# Side-chain swaps in an antibody Fv designed against a HutD/Ves family protein

A binding site that mixes charged groups, exposed backbone and aliphatic side chains poses a chemical problem: a partner must cover the nonpolar parts without leaving polar groups buried and unpaired. The site considered here, on a HutD/Ves family protein from Burkholderiaceae, presents this mixture across its strands and loops. All structures and outcomes are computed rather than measured, with changes in binding taken from how a structure prediction model rates each variant's interface.

Target sequence: MKPEAAAPSSAASAAQVAVRRFEYAQLQAEPWANGNGITRTIARGSAAGHGEDTDWRVSLATLNTSARFSQFAGFERTFVLLDEGAVKLRSQEVRIDAQRGQPVHFSGDLDLWSTLSTAPVNALNVMTRRGRCGSSVSVLSGSSSIAAAPIRLLIGLSGQWSVRGGMLDGVLLGPLQGILIERSREPLDLVPLGAGAELISITIAPLSL

Starting Fv: VH: QVQLQESGPGLVKPSETLSLTCTVSGFSESWRIDHWVRQAPGKGLEWLGVIYNGVTTIYNTPFTSRLTISVDTSKNQFSLKLSSVTAADTAVYYCARVTVEDGQHWGQGTLVTVSS VL: EIVLTQSPDFQSVTPKEKVTITCRASQSVSSNLHWYQQKPDQSPKLLIKHASQSASGIPSRFSGSGSGTDFTLTINSLEAEDAATYYCQQSYSLRVTFGQGTKLEIK

The two are predicted to dock like this:
């Protein structure tokens, strides 16, 4: 995996909320060495919120064909299929079936083969370094309140969403548009602006155990 | 409210297997990190091992040959088996769970005595 | 294995005094060092995470500092209910370790 340029937040803002907006079209596409896909990194960082370690990474991948899944030893993964279809991940001991909008969790140490029911498909990957941080990934379809978090990503999947509360009041998120929020101190309300809207909410927090 | 409760026999004979279960209630988070920690009487805390999201286990080095941590997701439980026990394994055993949404929670602890 | 060594092992203290407890790691743990309080017959309770961040609901008299190998837990103006054993813990390694503990008693 290639390192991405440092996030726009600076070390001088470690005590302050930091917000960065992003959208799919602006993310740099990074083809895989084997030609079987593309990765677009949204963000990465350390468990402590500063320092040089990469303890977490959130990315969008395009899977072009059924293939061996990349291994990321020492990381835990959450995979969310974004397009209609199915992705089956298999080894001799593990069977994981991914359907659109339903997060699946597994170890990056696993040696898995992916089988796509259709191609290409897009997926979200959330990776956290085992022992340093963890993640929570939810796909929301109705009005929700989200608590303050050390690291929060919100990514529109379908329809339009309004973010309400705090400094983010009135922000709109459409498909594959998102915001990264660091050191959030206030809850936010997420409101769909129509039937069938879906939003991905990602929380990343350091672990003490 | 999130609650963890250890259960299992309080007395185990030397050379047998110590088996404990942690039952979890009140969690809404599917991503979870489950630990076992013990404390011999009058001594400090000793980490035994962890299972990440029900899949990846890491054991403290002295226990790698004797320890198994496993999960039963249908019962919201995770378990500890420690084989070939001796009096040195007498301790209060704690389970703990960490999730991003619910934070860190500990069971109340259960004393296991290894004695003939 | 990363060994955490606490100092002192035991301290008898007077209420309202400032107390410091140190934890030295055998190798750098960055800021992945945490502090716990354990009262008799109770489970450990997280006080400070990642060297200096207060856990939820922890009184402001508890603070932590340090990085790398040397860490300090400070109790500013000790209260009677703070009599307990205190542990440092690192999560930098895949294998978690605890310090040997520091017992505080009230004079």
């Amino acid at each position: 995996m290639k390192p991405e340029a440092a996030a726009p937040s600076s070390a001088a803002s470690a005590a302050q909320v930091a917000v960065r907006r992003f959208e799919y079209a602006q993310l740099q596409a990074e083809p895989w060495a084997n030609g079987n896909g593309i990765t677009r990194t949204i963000a990465r960082g350390s468990a402590a919120g500063h320092g040089e370690d990469t303890d977490w990474r959130v990315s969008l991948a395009t899977l072009n064909t059924s293939a061996r899944f990349s291994q990321f030893a020492g990381f835990e993964r959450t995979f969310v299929l974004l397009d209609e279809g199915a992705v089956k991940l298999r080894s001799q001991e593990v069977r994981i079936d991914a359907q659109r909008g339903q997060p699946v969790h597994f170890s990056g140490d696993l040696d898995l083969w992916s089988t796509l029911s259709t191609a290409p498909v897009n997926a979200l990957n959330v990776m956290t370094r085992r022992g340093r941080c963890g993640s929570s990934v939810s796909v929301l379809s109705g009005s929700s309140s989200i608590a303050a978090a050390p690291i929060r990503l919100l990514i529109g999947l379908s329809g339009q969403w309004s973010v309400r509360g705090g400094m983010l009041d009135g922000v709109l998120l459409g498909p594959l548009q998102g915001i990264l929020i660091e050191r959030s101190r206030e809850p936010l309300d997420l409101v769909p602006l129509g039937a069938g809207a879906e939003l991905i909410s990602i929380t990343i927090a350091p672990l003490s155990l | 409210q999130v609650q963890l409760q250890e259960s299992g026999p309080g007395l185990v004979k030397p050379s047998e297997t110590l088996s404990l279960t942690c039952t979890v209630s009140g969690f809404s988070e599917s991503w979870r990190i489950d630990h076992w920690v013990r404390q011999a009487p009058g001594k400090g805390l000793e980490w035994l091992g962890v299972i990440y999201n029900g899949v990846t286990t890491i054991y403290n080095t002295p226990f790698t040959s004797r320890l198994t941590i496993s999960v039963d997701t249908s019962k919201n439980q995770f378990s500890l088996k420690l084989s070939s026990v001796t009096a040195a394994d007498t301790a209060v055993y704690y389970c703990a769970r960490v999730t991003v949404e619910d934070g860190q929670h500990w069971g109340q602890g259960t004393l296991v005595t290894v004695s003939s | 294995e990363i060994v955490l060594t606490q100092s002192p092992d035991f301290q008898s203290v007077t209420p309202k005094e400032k107390v410091t407890i140190t934890c030295r790691a055998s190798q750098s743990v960055s800021s992945n060092l945490h502090w716990y309080q354990q009262k008799p017959d109770q489970s450990p309770k997280l006080l400070i995470k990642h060297a200096s961040q207060s856990a939820s609901g922890i009184p402001s008299r508890f603070s932590g500092s340090g990085s790398g190998t040397d860490f300090t837990l400070t109790i500013n103006s000790l209260e009677a209910e703070d009599a307990a054993t205190y542990y440092c813990q690192q999560s930098y390694s895949l294998r978690v370790t605890f310090g040997q503990g520091t017992k505080l008693e009230i004079k």

Numbering runs sequentially along each chain, not by an antibody scheme. Fv residues are marked heavy or light, and unmarked residues belong to the target. Each variant is made from and compared with the parent, the best design up to that point.

(1) Heavy N53G, in CDR-H2, gives a much lower predicted affinity. Heavy Asn53 only grazes Glu76 and His105, and the glycine has no persistent contact. So small a loss hardly explains the result, although glycine may also loosen the loop. The starting design remains the parent.

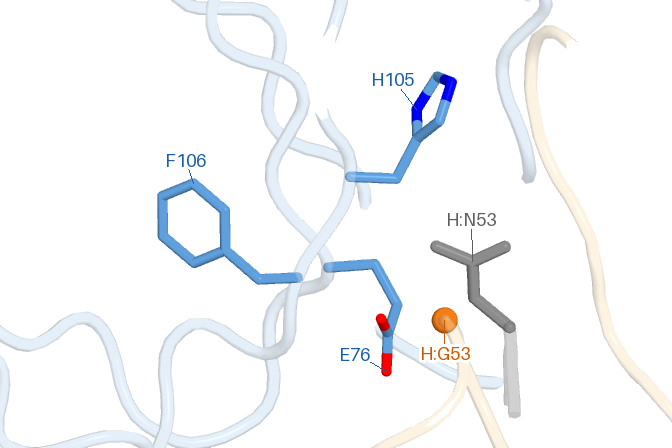
Heavy N53G beside target Glu76, His105 and Phe106, with the old side chain in gray, the new in orange and target residues in blue. Only one of the repeated predictions is pictured each time, with dashes for its possible hydrogen bonds; the description keeps to bonds found in a majority of the models.

(2) With heavy H35L, Y52Q and E101H together, the modelled interaction gets far weaker. In the parent, heavy His35 of CDR-H1 lies against Leu209, and heavy Glu101 of CDR-H3 hydrogen-bonds to Ser136. Heavy Tyr52 of CDR-H2 rests on Glu76 and Arg130 while bonding to the Gly131 backbone. The variant cannot be placed reliably on the target, and the loss cannot be assigned to any one swap.

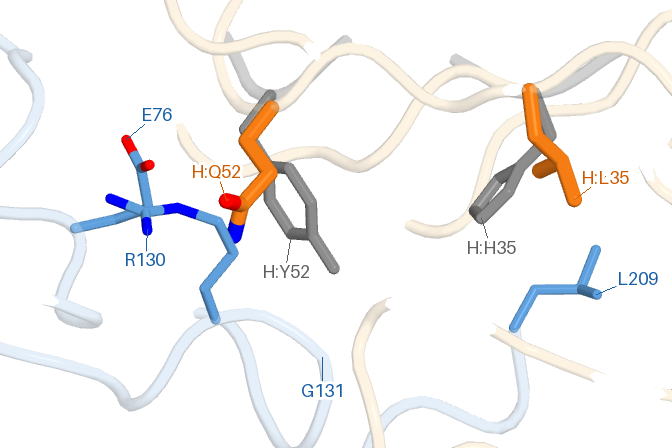
Heavy Y52Q and H35L laid onto the parent's pose, with target Glu76, Arg130, Gly131 and Leu209.

(3) Heavy V100T, in CDR-H3, lowers predicted affinity. The valine covers a strand surface formed by Gly134, Ser135, Ser136, Thr203 and Ala205. Threonine gains a hydrogen bond to the Ser135 backbone but covers only Gly134 and Ser135, and heavy Trp106 in the framework loses contact with Leu209. The new bond apparently does not repay the lost packing.

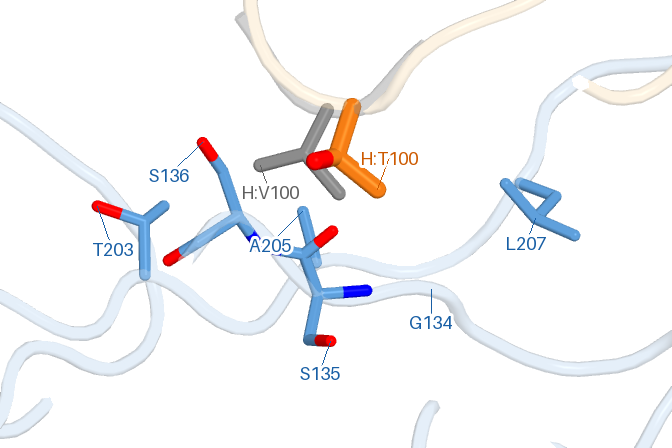
Heavy V100T among target Gly134, Ser135, Ser136, Thr203 and Ala205.

(4) Heavy T56W, in CDR-H2, makes the modelled interaction much weaker. The threonine hydrogen-bonds to Glu76 and touches Arg130. With tryptophan, the Fv adopts a different pose, in which the new residue meets Ala148, Ala149, Pro150 and Arg183 and bonds to the backbone of Ala149 and Ser184. The indole may be too bulky for the original arrangement.

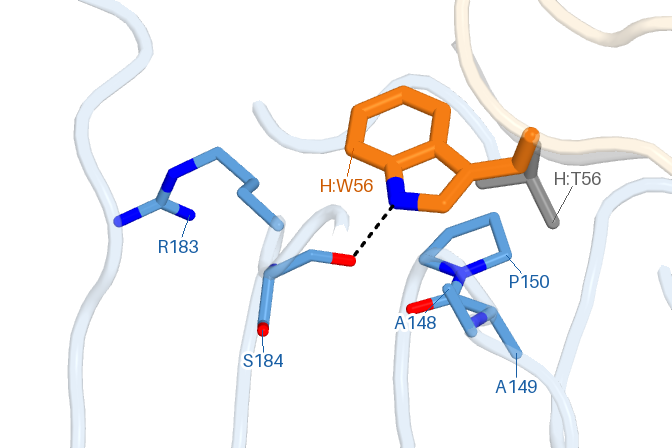
Heavy T56W with the parent laid onto the variant's pose, near target Ala148, Ala149, Pro150, Arg183 and Ser184.

(5) For light Y92G, in CDR-L3, predicted affinity is far lower. The tyrosine lies against Arg132, a common pairing of an aromatic ring with arginine. Glycine offers no side chain in its place and may make the loop more flexible. No dependable binding geometry emerges.

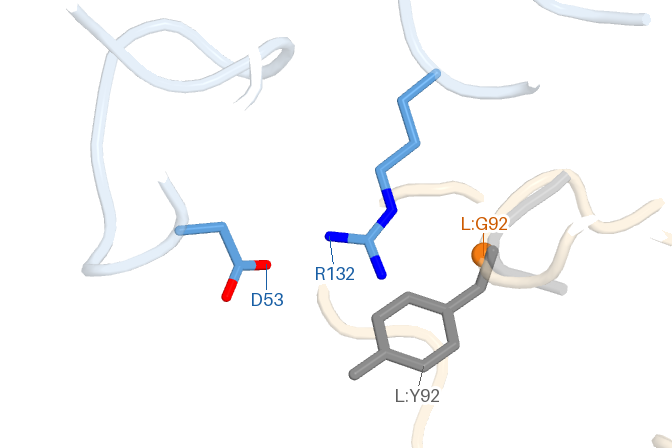
Light Y92G laid onto the parent's pose, with target Asp53 and Arg132.

(6) Light H34W, in CDR-L1, greatly weakens the modelled interaction. The histidine contacts Ser208 and hydrogen-bonds to its backbone, whereas the variant's placement is uncertain. Tryptophan probably cannot reproduce that bond in the same space.

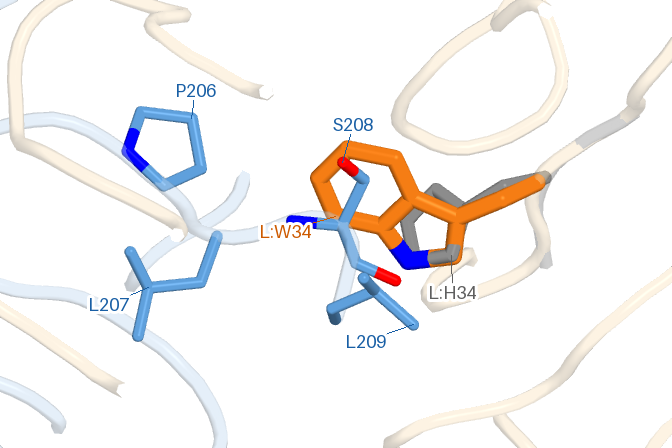
Light H34W laid onto the parent's pose, alongside target Pro206 through Leu209.

(7) Heavy Y52I leaves predicted affinity much lower. Isoleucine has neither the flat ring that lies on Glu76 and Arg130 nor a hydroxyl for the Gly131 backbone, and the complex is no longer predicted with confidence. A shorter, branched aliphatic side chain seems poorly suited to this polar patch.

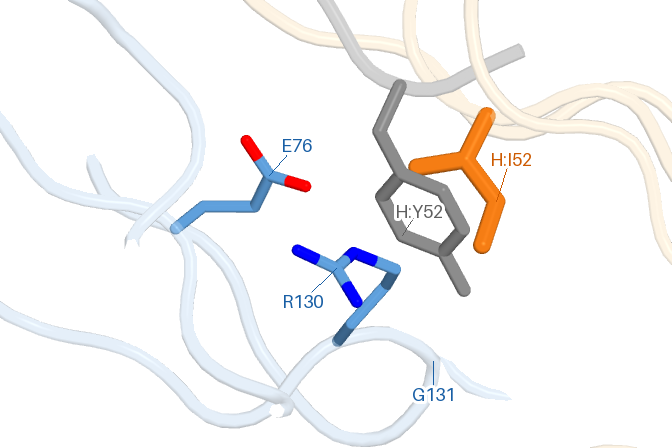
Heavy Y52I with target Glu76, Arg130 and Gly131.

(8) When heavy Y52R is combined with light H50A and Y92I, the modelled interaction gets weaker. The arginine only skims Glu76, Arg130 and Gly131, and heavy Thr56 and heavy Ile58 lose their hold on that patch. In CDR-L2, light Ala50 gives up the histidine's contact with Pro206 and its bond to the Leu207 backbone. Light Ile92 merely brushes Gly131 and Arg132. The effects cannot be separated, but the penalty is smaller than in variant 5 or 7, so the choice of replacement for each tyrosine may matter.

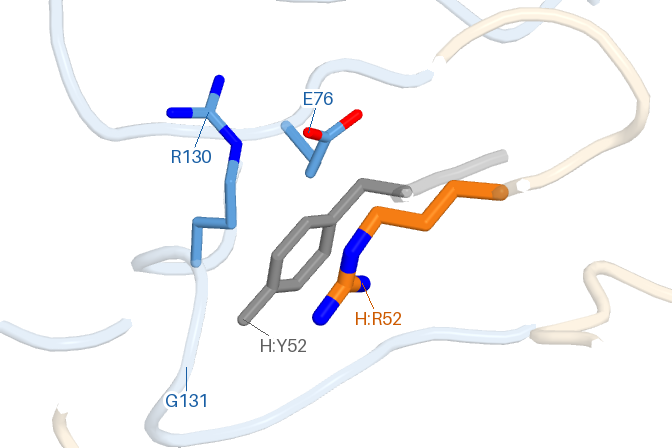
Heavy Y52R with target Glu76, Arg130 and Gly131.

(9) Light N32S, in CDR-L1, gives a higher predicted affinity. The asparagine makes marginal contact with Arg132, and the serine has no regular partner on the target. The gains appear elsewhere, as hydrogen bonds from heavy Asn53 to Glu76 and from heavy Glu101 to Thr203. The smaller residue may let the Fv settle differently. This variant becomes the parent.

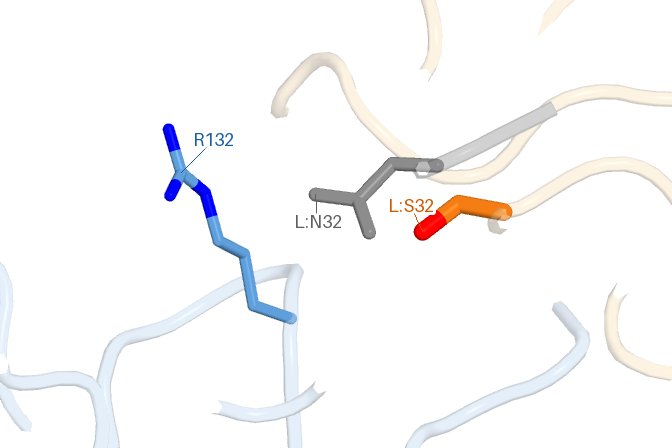
Light N32S near target Arg132.

(10) With heavy I58V, in CDR-H2, predicted affinity is lower. In the current parent the isoleucine only just reaches Arg130, as does the valine, so the local contacts do not explain the change. The bond from heavy Glu101 to Thr203 disappears, which suggests an indirect effect.

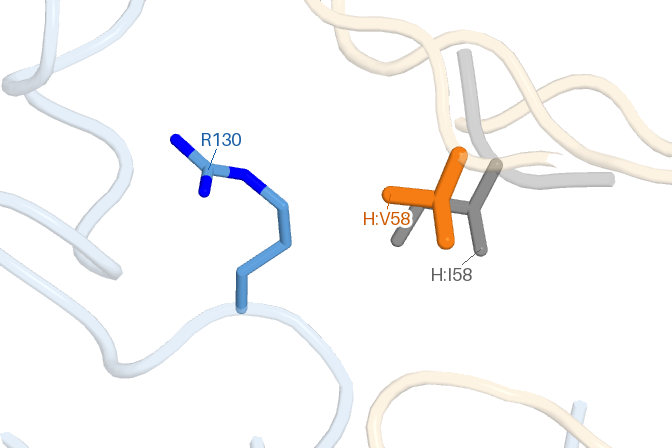
Heavy I58V near target Arg130.

(11) Heavy V55G, also in CDR-H2, leaves the modelled interaction essentially unchanged. A faint contact with Ser107 is lost, along with the bond from heavy Asn53 to Glu76. Neither appears to contribute much here, and the parent is retained.

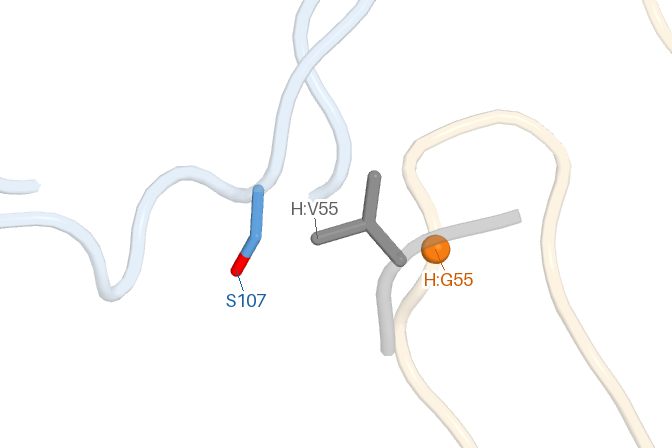
Heavy V55G near target Ser107.

(12) Light H34L sharply lowers predicted affinity. The leucine side chain cannot replace the histidine's hydrogen bond to the Ser208 backbone, and no reliable pose is found. Taken with variant 6, this suggests that the position needs both modest size and a polar group.

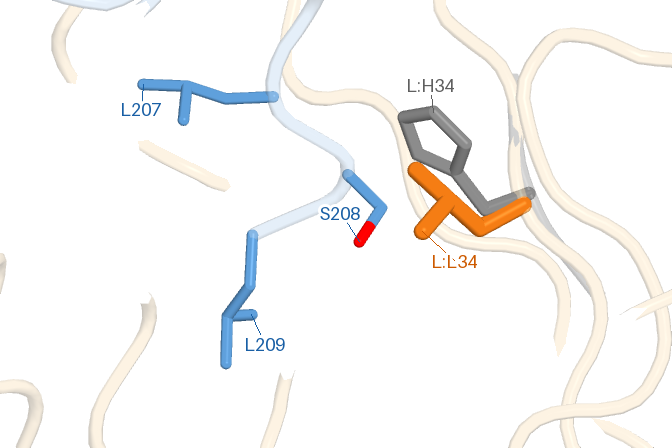
Light H34L laid onto the parent's pose, alongside target Leu207, Ser208 and Leu209.

(13) With heavy W31N and I58V plus light L94E, the modelled interaction gets much stronger. In CDR-H1, heavy Trp31 spreads over His105, Gly134, Ser135 and Leu207, whereas the asparagine sits against Ser135 and Ser136 and hydrogen-bonds to the Ser135 backbone. In CDR-L3, light Glu94 keeps the leucine's contact with Arg130 and adds a salt bridge. Heavy Val58 still only grazes Arg130. Elsewhere, heavy Thr56 gains packing against Glu76 and Ser107, and light Ser91 bonds to the Gly131 backbone. The bonds from heavy Ser30 to His105 and from heavy Asn53 to Glu76 are lost, as is the contact of heavy Val100 with Ser136. The charge pair and backbone bonds are plausible sources of the gain, especially as heavy I58V alone is unfavorable, but neither of the other swaps is tested separately. All three pass into the new parent.

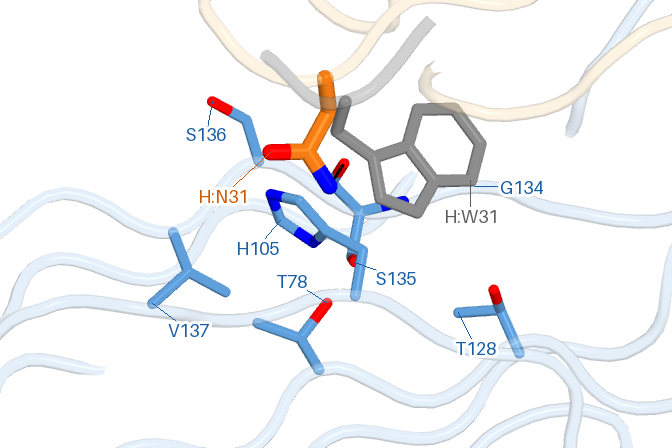
Heavy W31N among target residues including His105, Gly134, Ser135 and Ser136.

(14) Heavy H35P with light Y92F and S93F gives a lower predicted affinity. Proline still touches Leu209 but lacks the bond that heavy His35 makes to its backbone in this parent. Light Phe92 keeps the packing and its own backbone's bond to Arg132, while losing the tyrosine's side-chain bond. Light Ser93 skims Arg130 and Gly131, and its replacement skims only Gly131. The missing hydrogen bonds, or backbone strain from proline, could be responsible, but no swap is isolated. None is kept.

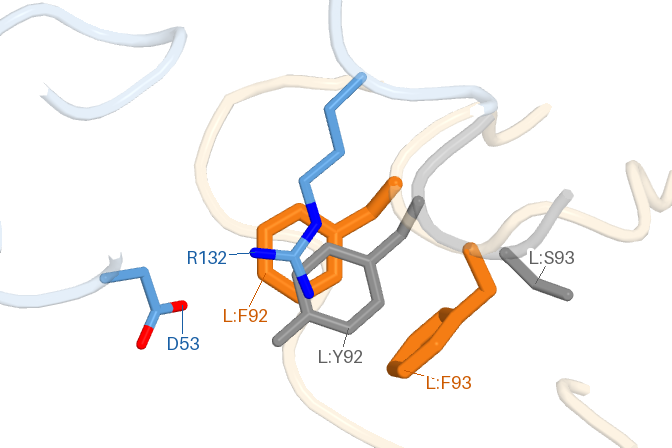
Light Y92F and S93F with target Asp53 and Arg132.

The best design overall is variant 13, which carries heavy W31N and I58V and light N32S and L94E. Its interface is modelled with confidence, and its predicted affinity is far higher than that of the start.

Final Fv: VH: QVQLQESGPGLVKPSETLSLTCTVSGFSESNRIDHWVRQAPGKGLEWLGVIYNGVTTVYNTPFTSRLTISVDTSKNQFSLKLSSVTAADTAVYYCARVTVEDGQHWGQGTLVTVSS VL: EIVLTQSPDFQSVTPKEKVTITCRASQSVSSSLHWYQQKPDQSPKLLIKHASQSASGIPSRFSGSGSGTDFTLTINSLEAEDAATYYCQQSYSERVTFGQGTKLEIK

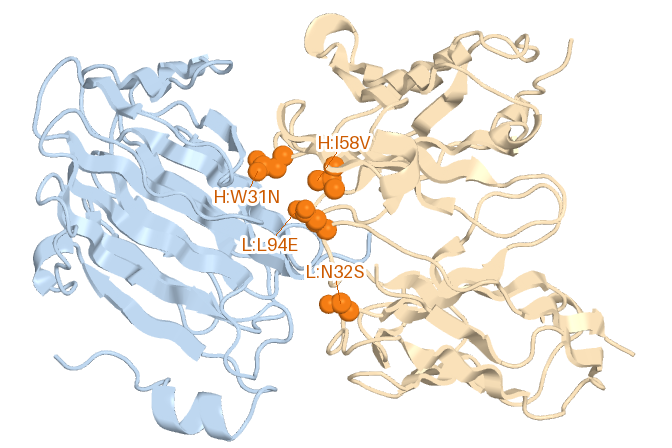
The final complex, with the target in pale blue, the Fv in pale orange and side chains that differ from the start as orange spheres.

The predictions favor a binder that surrounds the end of the target chain, Pro206 through Leu209, with both nonpolar and polar groups. Heavy Ile33 covers Leu207, while heavy Val98, heavy Trp106 and light Val96 cover Leu209. Light His34, light Gln89, heavy His35 and heavy Gln104 supply hydrogen bonds, with light His50 alongside. Around Glu76 and the loop from Arg130 to Arg132, the preferred residues are tyrosines at heavy 52 and light 92 and a small polar threonine at heavy 56. Along the strand from Gly134 to Ser136, nonpolar valine at heavy 100 fares better than threonine. An amide at heavy 31 facing that strand and an acid at light 94 facing Arg130 are favored in combination, and serine is preferred to asparagine at light 32. The predictions argue against tryptophan at heavy 56, bulky or purely aliphatic residues at light 34, isoleucine at heavy 52, and glycine at heavy 53 or light 92.